# A nanobody at the sheet of a Mucilaginibacter protein

The target was the gliding motility-associated C-terminal domain-containing protein from Mucilaginibacter.

Target sequence: FNNLYYPESLSEPSPYIALNEDGISVNRGLSPNGDGINDILMIKGITRYPDNKLMIMSRSGELVYEIKGYDNSNKVFDGHSNKTGAMQLPGTYFYSLDYSANGIAKHKTGFIVLKY

Starting nanobody, numbered sequentially rather than by an antibody scheme: EVQLQESGGGLVQAGGSLRLSCAASGSISNFIFNGWYRQAPGKQREVVAVISSDGRIFYVDSVKGRFTISRDNAKNTVYLQMNSLKPEDTAVYYCNVIYRNDPDHAEWGKGTLVTVSS

Modelled complex:
């Protein structure tokens, strides 16, 4: 499992998402059902880049989550909008992740699946 | 500010094809997502296809293999090629742009009607 492809035009995300050049990988989704498994959106490697910003948009094109300093612990997306407090409907969401690596601004987009 | 104008909608028989275009009145080089959405009567607007600023493409499951999104950056235009159309594809199709610096304010087109007869 490596960085050969990311299936942008396929119906489902690949089950294997490689780390990028900065060691960042955004998990394909989350299942915040309280079982301790994928209850948050995991972003592997993100704690090395504390100057980050994560935005999540709904499938209707509306911003539902926006945070600076995503850290997989205190600042997490667990399926609730931090704009309204509302639990989001299951389905596909879009993300935009900004971070700084070695003083260089980086930008990564993608898609995640929310299930309960 | 940027205006979005869809074109290419119309009436088509099941199994037919249409190509939608969405032209922006100015540069949208700071976008993060540019996409197609549709709204059928009595339903909420749903995503159809989205292309991101770094080239990622999403399709809703019901259109995969039949629809293709593409973008001409020089013309500030996004396209939706719709093949093998079904009556359930009947909807008003909207394009939008979401910007990195103002993601709460998406730009939306006025929509173009697609009717697929059986």
């Amino acid at each position: 499992f490596n960085n050969l492809y990311y299936p942008e035009s396929l119906s489902e995300p690949s089950p294997y998402i490689a780390l990028n050049e900065d060691g960042i990988s955004v998990n394909r989704g989350l299942s915040p059902n309280g079982d301790g498994i994928n209850d948050i959106l995991m972003i592997k490697g993100i704690t090395r880049y504390p100057d980050n910003k994560l935005m999540i948009m709904s499938r209707s094109g509306e911003l539902v989550y926006e945070i600076k300093g995503y850290d997989n612990s205190n600042k997490v997306f667990d399926g609730h909008s931090n704009k309204t407090g509302a639990m989001q409907l299951p389905g596909t969401y879009f993300y935009s992740l900004d971070y700084s690596a070695n003083g260089i601004a980086k930008h990564k987009t993608g898609f995640i699946v929310l299930k309960y | 500010e940027v205006q979005l104008q869809e074109s290419g909608g119309g009436l088509v028989q099941a199994g037919g094809s249409l190509r939608l275009s969405c032209a922006a009145s100015g540069s949208i080089s700071n976008f993060i997502f540019n996409g197609w959405y549709r709204q059928a009567p009595g339903k909420q607007r749903e995503v159809v296809a989205v292309i991101s600023s770094d080239g990622r493409i999403f399709y809703v499951d019901s259109v995969k293999g039949r629809f293709t999104i593409s973008r001409d950056n020089a013309k500030n235009t996004v396209y939706l090629q719709m093949n093998s159309l079904k009556p359930e594809d009947t909807a008003v199709y909207y394009c939008n742009v979401i910007y990195r610096n103002d993601p709460d304010h998406a730009e939306w087109g006025k929509g173009t009607l697609v009717t697929v007869s059986s």

Every structure and binding effect described here was computed, not measured.

## The loops across the target's sheet

In the first round, V50F+Y59S+P103Y in the binder was predicted to weaken binding, and we kept the starting sequence as the working design. Binder V50 had rested on target F94, and binder P103 on target M55 and L63, while binder Y59 had no steady partner. Two aromatic rings may have crowded those spots, but the variant gave no reliable pose to inspect.

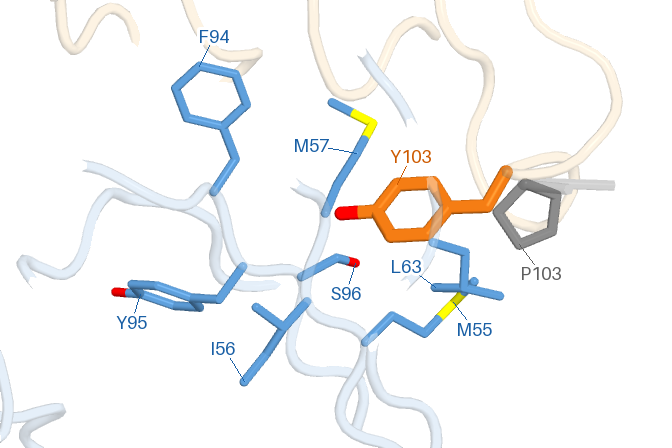
Binder P103Y near target M55, M57 and L63, with the old side chain gray, the new one orange and target residues blue. Each close-up shows one of several predicted models, with close polar atoms joined by dashes; the description keeps to bonds found in a majority of the models.

Round two, F33I+R56H+D104F, was worth a look because it sharply impaired predicted binding. The binder's F33 had spanned target M57, F94, Y95 and T109, and its R56 had leaned on target F111. Removing binder D104 should have eased repulsion from target E66, so perhaps losing the broad ring at 33 outweighed that relief. With no trustworthy pose, this remained a guess, and we moved on without the changes.

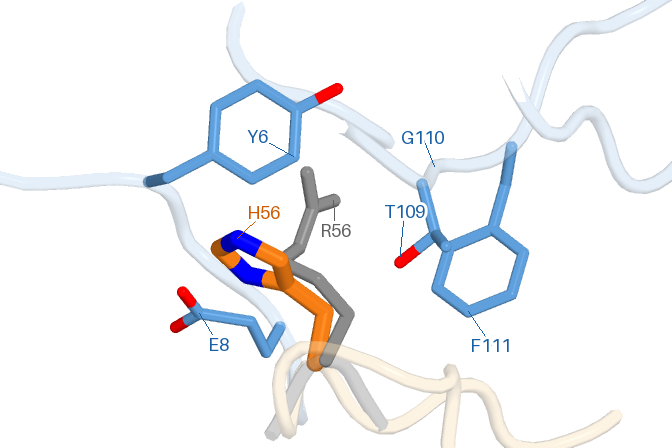
Binder R56H, laid onto the earlier design's pose, near target T109, G110 and F111.

For I32L+S53T+D54I+R100V in round three, the predicted verdict was a much poorer binder, also discarded. Binder D54 had hydrogen-bonded to the side chain and backbone of target T109, and binder R100 to target H107. Isoleucine and valine side chains cannot make such bonds, which may explain why the model found no convincing placement.

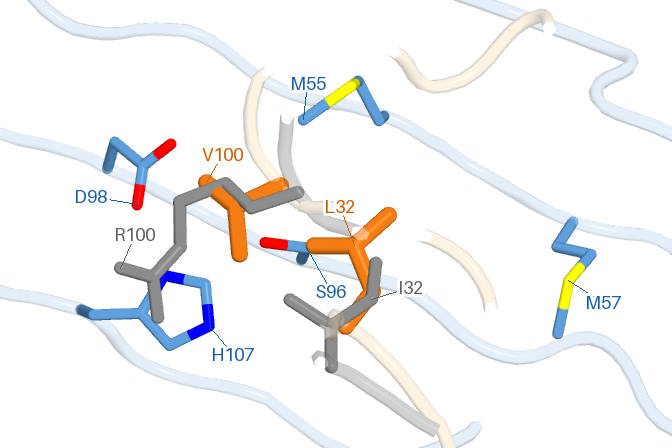
Binder I32L and R100V near target S96, D98 and H107.

## CDR2 beside target F111

In round four, R56I+F58Y was predicted to strengthen binding, and it became the working design. Binder position 56 still lay against target F111, and the ring at 58 still covered target T92, F94 and F111. Isoleucine may have offered an aromatic neighbor a better nonpolar surface, but the unchanged contacts did not explain the gain.

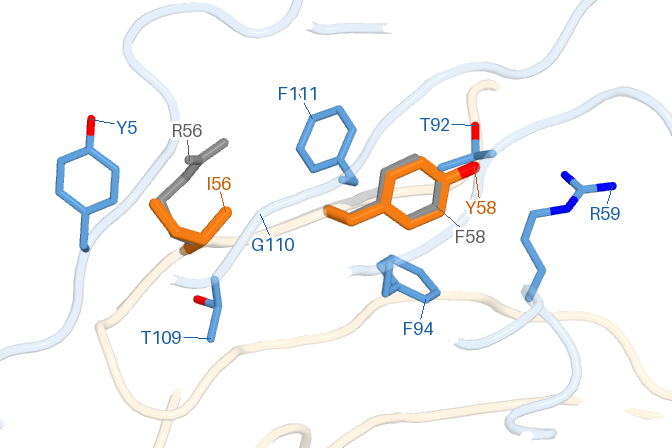
Binder F58Y and R56I beside target T92, F94 and F111.

Round five's I32L+Y58F+H105Y+A106G deserved attention because it impaired modelled binding, so it was set aside. Binder positions 32 and 58 kept their partners, while 105 and 106 had no steady contact before or after. The pose moved, however, taking binder F33 off target Y95 and binder D104 away from target E66. We could not pin the decline on the missing tyrosine hydroxyl alone.

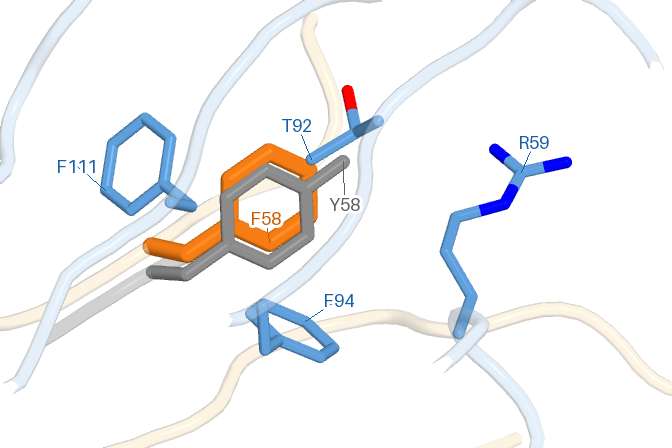
Binder Y58F beside target T92, F94 and F111.

Round six gave us N34M+I56T+R100S, judged a far weaker binder in the prediction and dropped. In the working design, binder R100 formed a salt bridge with target D98 and a hydrogen bond with target H107. Serine is uncharged and probably too short to replace it. Threonine also brought a hydroxyl to the position facing target F111, though no dependable pose emerged to separate these effects.

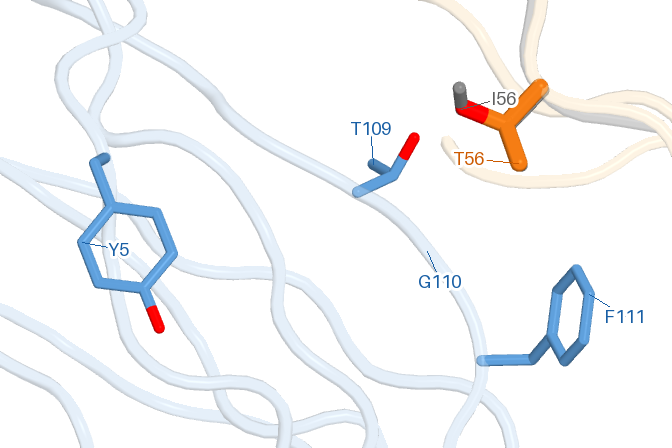
Binder I56T near target T109, G110 and F111.

## The methionine patch and its surroundings

In round seven, I32V+I98L+D102Y+A106P was predicted to strengthen binding, and we carried all four forward. Binder I98 had sat against target G61, whereas leucine reached target M55, M57 and L63. Leucine branches farther from the backbone, which plausibly suited this nonpolar patch. Binder V32 and P106 only grazed the target, and Y102 found no steady partner.

The pose shifted too. Binder P103 left the patch, and hydrogen bonds appeared from the binder's V47, N96 and R100 to the target's R59, G61 and K53, respectively.

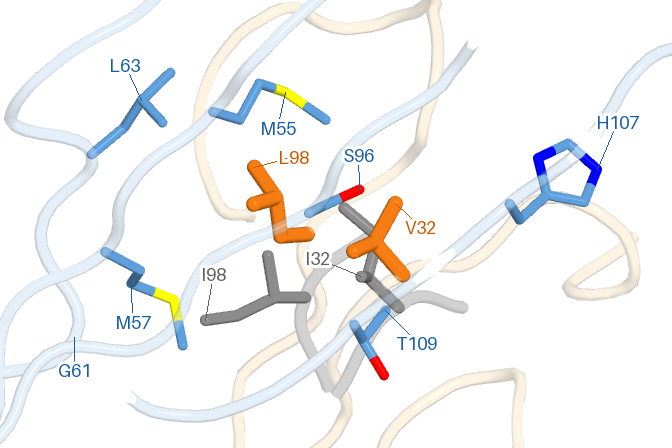
Binder I32V and I98L near target M55, M57, L63 and S96.

S52D+Y58W+R100S, in round eight, merited a look because predicted binding fell steeply, and the working design stood. Binder D52 still bonded to target T109, and W58 still covered target F94 and F111. Binder S100, though, kept only the backbone bond to target K53, giving up D98 and H107. The binder's D54 also loosened its hold on target T109, and its I56 left target F111, so the damage probably had several sources.

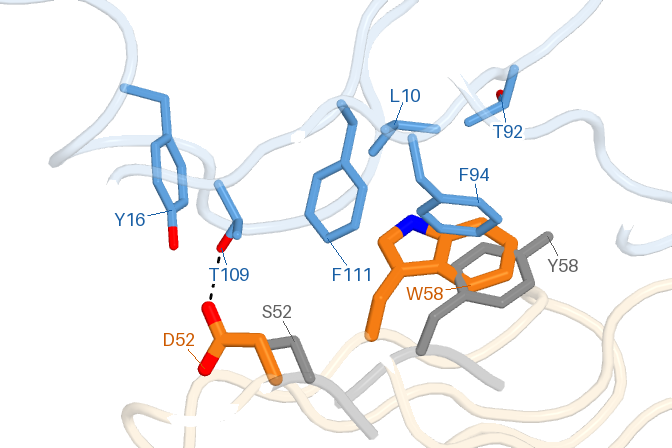
Binder Y58W and S52D near target F94, T109 and F111.

For round nine's V32Y+Y58R, the computed verdict was a badly impaired binder with no settled pose, and neither change stayed. A bulky ring replaced a valine that had just brushed target M55, S96 and T109. A flexible, charged chain replaced the ring lying on target F94 and F111. Either could have disrupted the fit.

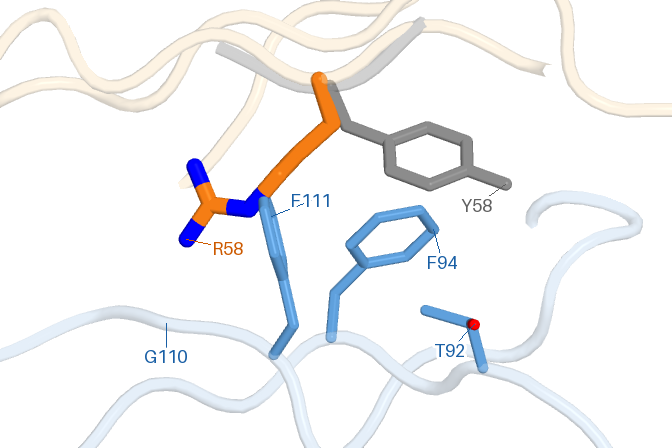
Binder Y58R, laid onto the earlier design's pose, near target F94 and F111.

In round ten, V32I+I57R+N101D+P106D was predicted to weaken binding greatly and was rejected. All four binder residues had made only glancing contacts, including I57 with target F111 and P106 with target G61 and L63. Putting charges beside those largely nonpolar surfaces may have been costly, but the model could not place the variant with confidence.

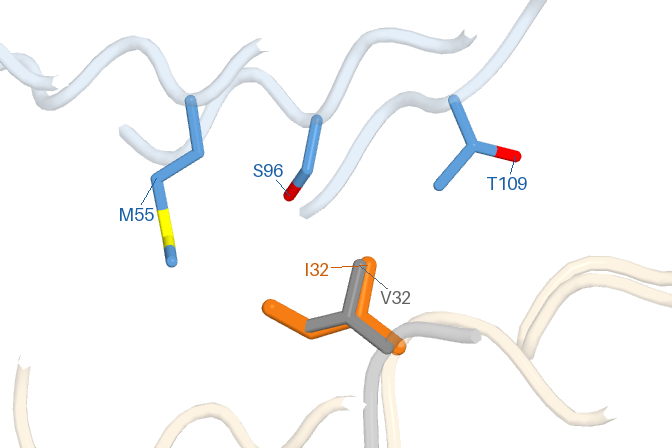
Binder V32I near target M55, S96 and T109.

Round eleven, S53D+N96V+L98N, was instructive because it severely impaired predicted binding, and we left it behind. Binder D53 did gain a hydrogen bond to target H107. But binder V96 lost the bond to target G61's backbone, and the polar N98 let go of target M55, M57 and L63. The binder's Y37 and V47 lost contacts nearby as well. One new bond apparently could not pay for all that.

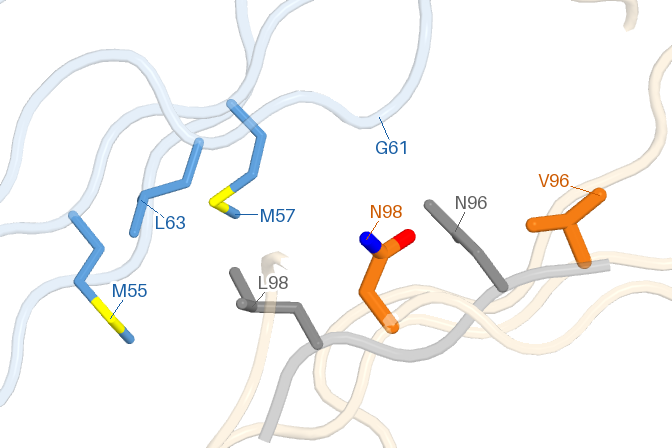
Binder L98N and N96V near target M55, M57, G61 and L63.

## Target T109 to F111, and the rim near K53

Round twelve brought I56L+D104G, predicted to be an improved binder and adopted as the working design. Binder L56 extended its contact from target F111 to T109 and G110. Meanwhile, glycine at binder 104 removed a negative charge that had sat close to target E66. Broader packing and less repulsion were both plausible contributors.

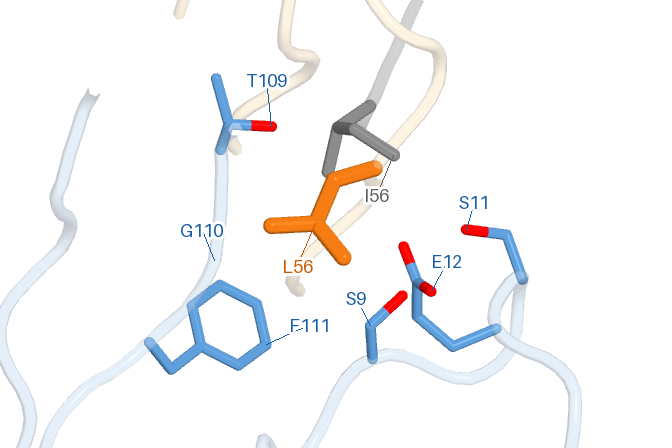
Binder I56L beside target T109, G110 and F111.

In round thirteen, N101S+H105E left predicted binding about where it was, so the working design stayed. Binder S101 made a backbone hydrogen bond to target K53, which asparagine had only skimmed, and binder Y102 settled against target K53, E66 and K68. Binder 105 lost its faint touch on target L63. Extra contacts along this charged rim seemed to add little.

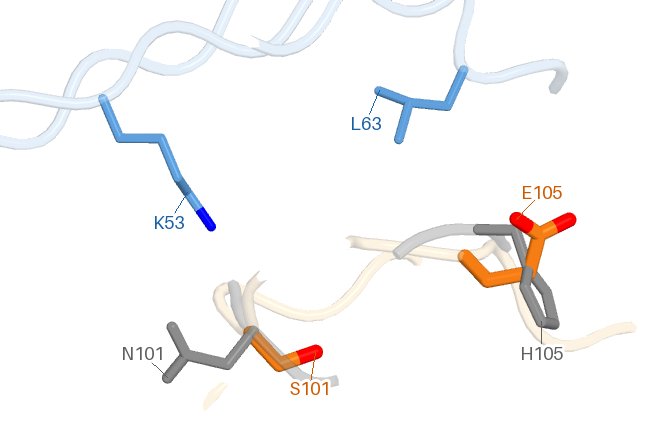
Binder N101S and H105E near target K53 and L63.

L56V+L98P, in round fourteen, repaid a look because it greatly impaired modelled binding, and it went no further. Binder V56 retained only target F111, and binder P98 lost the methionine patch. As the pose moved, the binder's Y37 left target S60 and G61, and its V47 lost the backbone bond to target R59. Proline's short reach and constrained backbone may have unsettled that whole side.

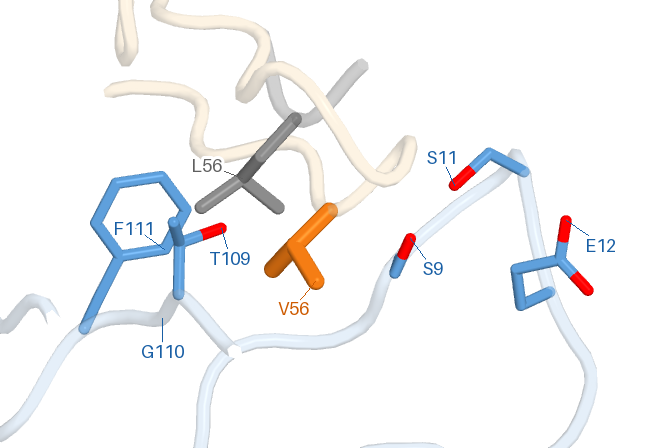
Binder L56V near target T109, G110 and F111.

For V32T+S53F+Y99F in round fifteen, the predicted verdict was a roughly equivalent binder, which we did not adopt. Binder T32 traded packing on target M55 for hydrogen bonds to target S96 and H107. Binder F53 also reached H107, while F99 brushed target M55 as tyrosine had. However, the binder's V50 left target F94 and its R100 packed less against target D98, so gains and losses perhaps cancelled.

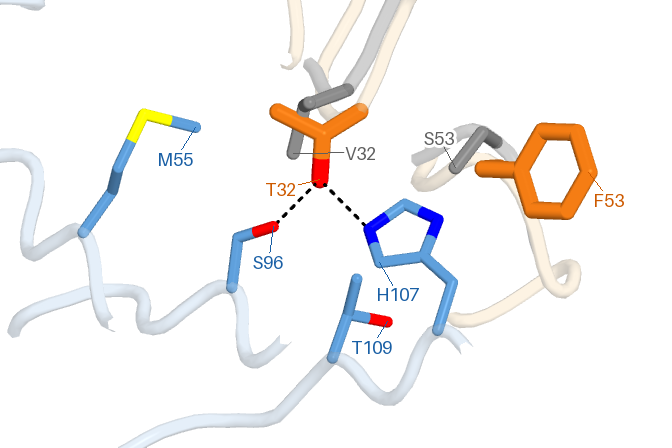
Binder V32T and S53F near target M55, S96 and H107.

## CDR2 and CDR3 on either side of the sheet

In round sixteen, G55D+L98V was predicted to weaken binding, and the working design remained. Binder D55 came just within reach of target N3. The shorter binder V98 held target M57 but lost M55 and L63, and binder R100 lost its bond to target H107. The binder's F33 and P103 picked up target M55, apparently without compensating for the leucine.

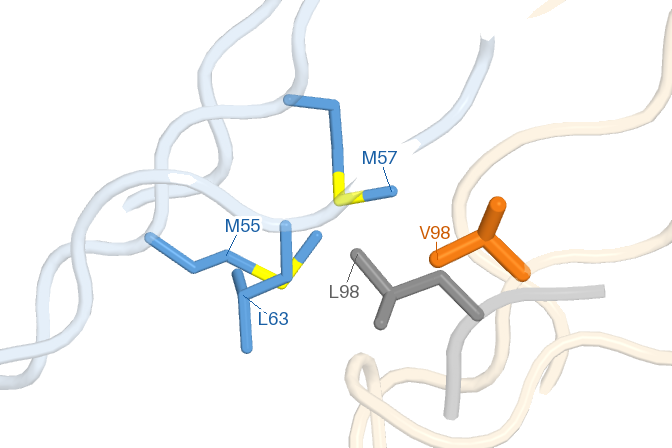
Binder L98V near target M55, M57 and L63.

Round seventeen's S52G+L56N+Y99F was worth examining because it improved predicted binding, and it became the working design. Binder G52 gave up serine's hydrogen bond to target T109, and N56 exchanged the T109 to F111 stretch for target L4. Binder F99 still only skimmed target M55.

In the shifted pose, binder Y58 hydrogen-bonded to the side chain and backbone of target T109, and binder D54 packed against target K108. Some packing on target F94, M57 and H107 was lost. Glycine may have made room for the new arrangement, although no variant tested it alone.

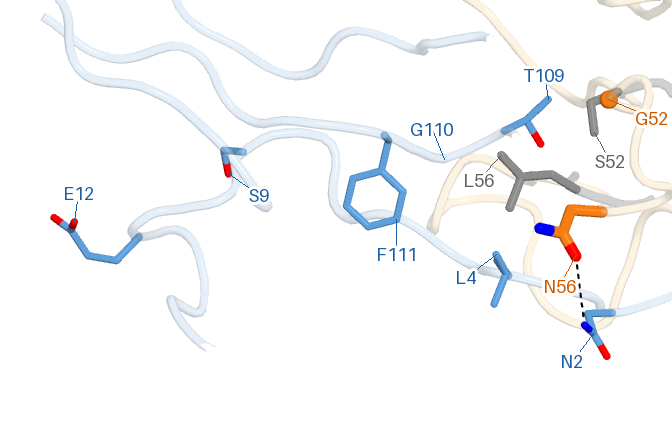
Binder L56N and S52G near target L4, T109 and F111.

For G52D+R100Y in round eighteen, the computed verdict was a much weaker binder, and we declined it. Binder D52 bonded to target T109, but binder D54 lost its bond to that residue's backbone and its contact with target K108. Binder Y100 lay against target D98 and H107 without arginine's salt bridge or side-chain hydrogen bond. Packing alone seemed a poor substitute.

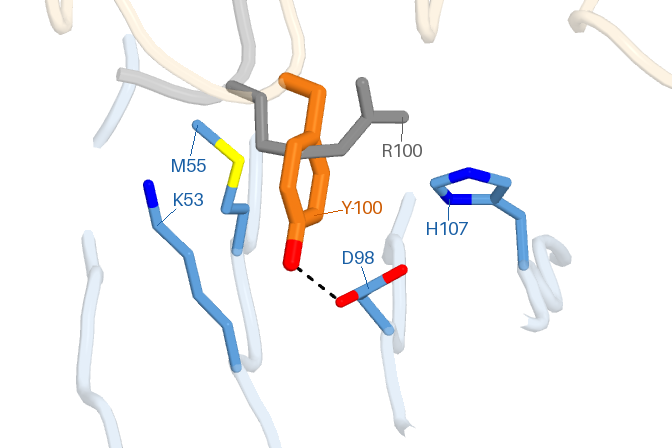
Binder R100Y near target K53, D98 and H107.

## What the target wanted

The best design came from round seventeen, and its predicted binding was far better than at the start. It carried I32V+S52G+R56N+F58Y+I98L+Y99F+D102Y+D104G+A106P.

Final sequence: EVQLQESGGGLVQAGGSLRLSCAASGSISNFVFNGWYRQAPGKQREVVAVIGSDGNIYYVDSVKGRFTISRDNAKNTVYLQMNSLKPEDTAVYYCNVLFRNYPGHPEWGKGTLVTVSS

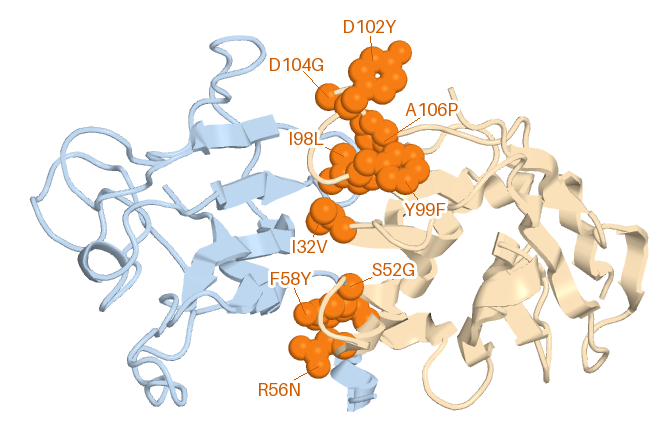
The whole final complex, with the target pale blue, the binder pale orange and side chains that differ from the start as orange spheres.

In its confidently modelled interface, binder I57, Y59 and D61 paired backbone to backbone with target N2, L4 and Y6. The framework contributed charge pairs too, joining binder R45 to target E62 and binder E46 to target R59.

The predictions favored a nonpolar center with well-placed polar groups around it, though changes always came in groups, so each preference was an inference. They favored aromatic rings at binder 33 and 58, lying over target M57, F94 and F111, with tyrosine at 58 also bonding to target T109. At binder 98 they favored leucine, which reached target M55 and L63. Around that center they favored binder D54 at target T109, binder N96 at the backbone of target G61, and binder R100 at target D98 and H107. Small residues suited binder 32 and 52, while 56 accepted leucine or asparagine, depending on the pose.

The predictions argued against replacing binder R100, since every variant that did so fared far worse. They also disfavored short or polar residues at binder 98 and arginine at 58, and possibly an acid at 104, facing target E66. Aspartate at binder 52 looked risky because it loosened D54's hold both times, though always alongside a change at R100.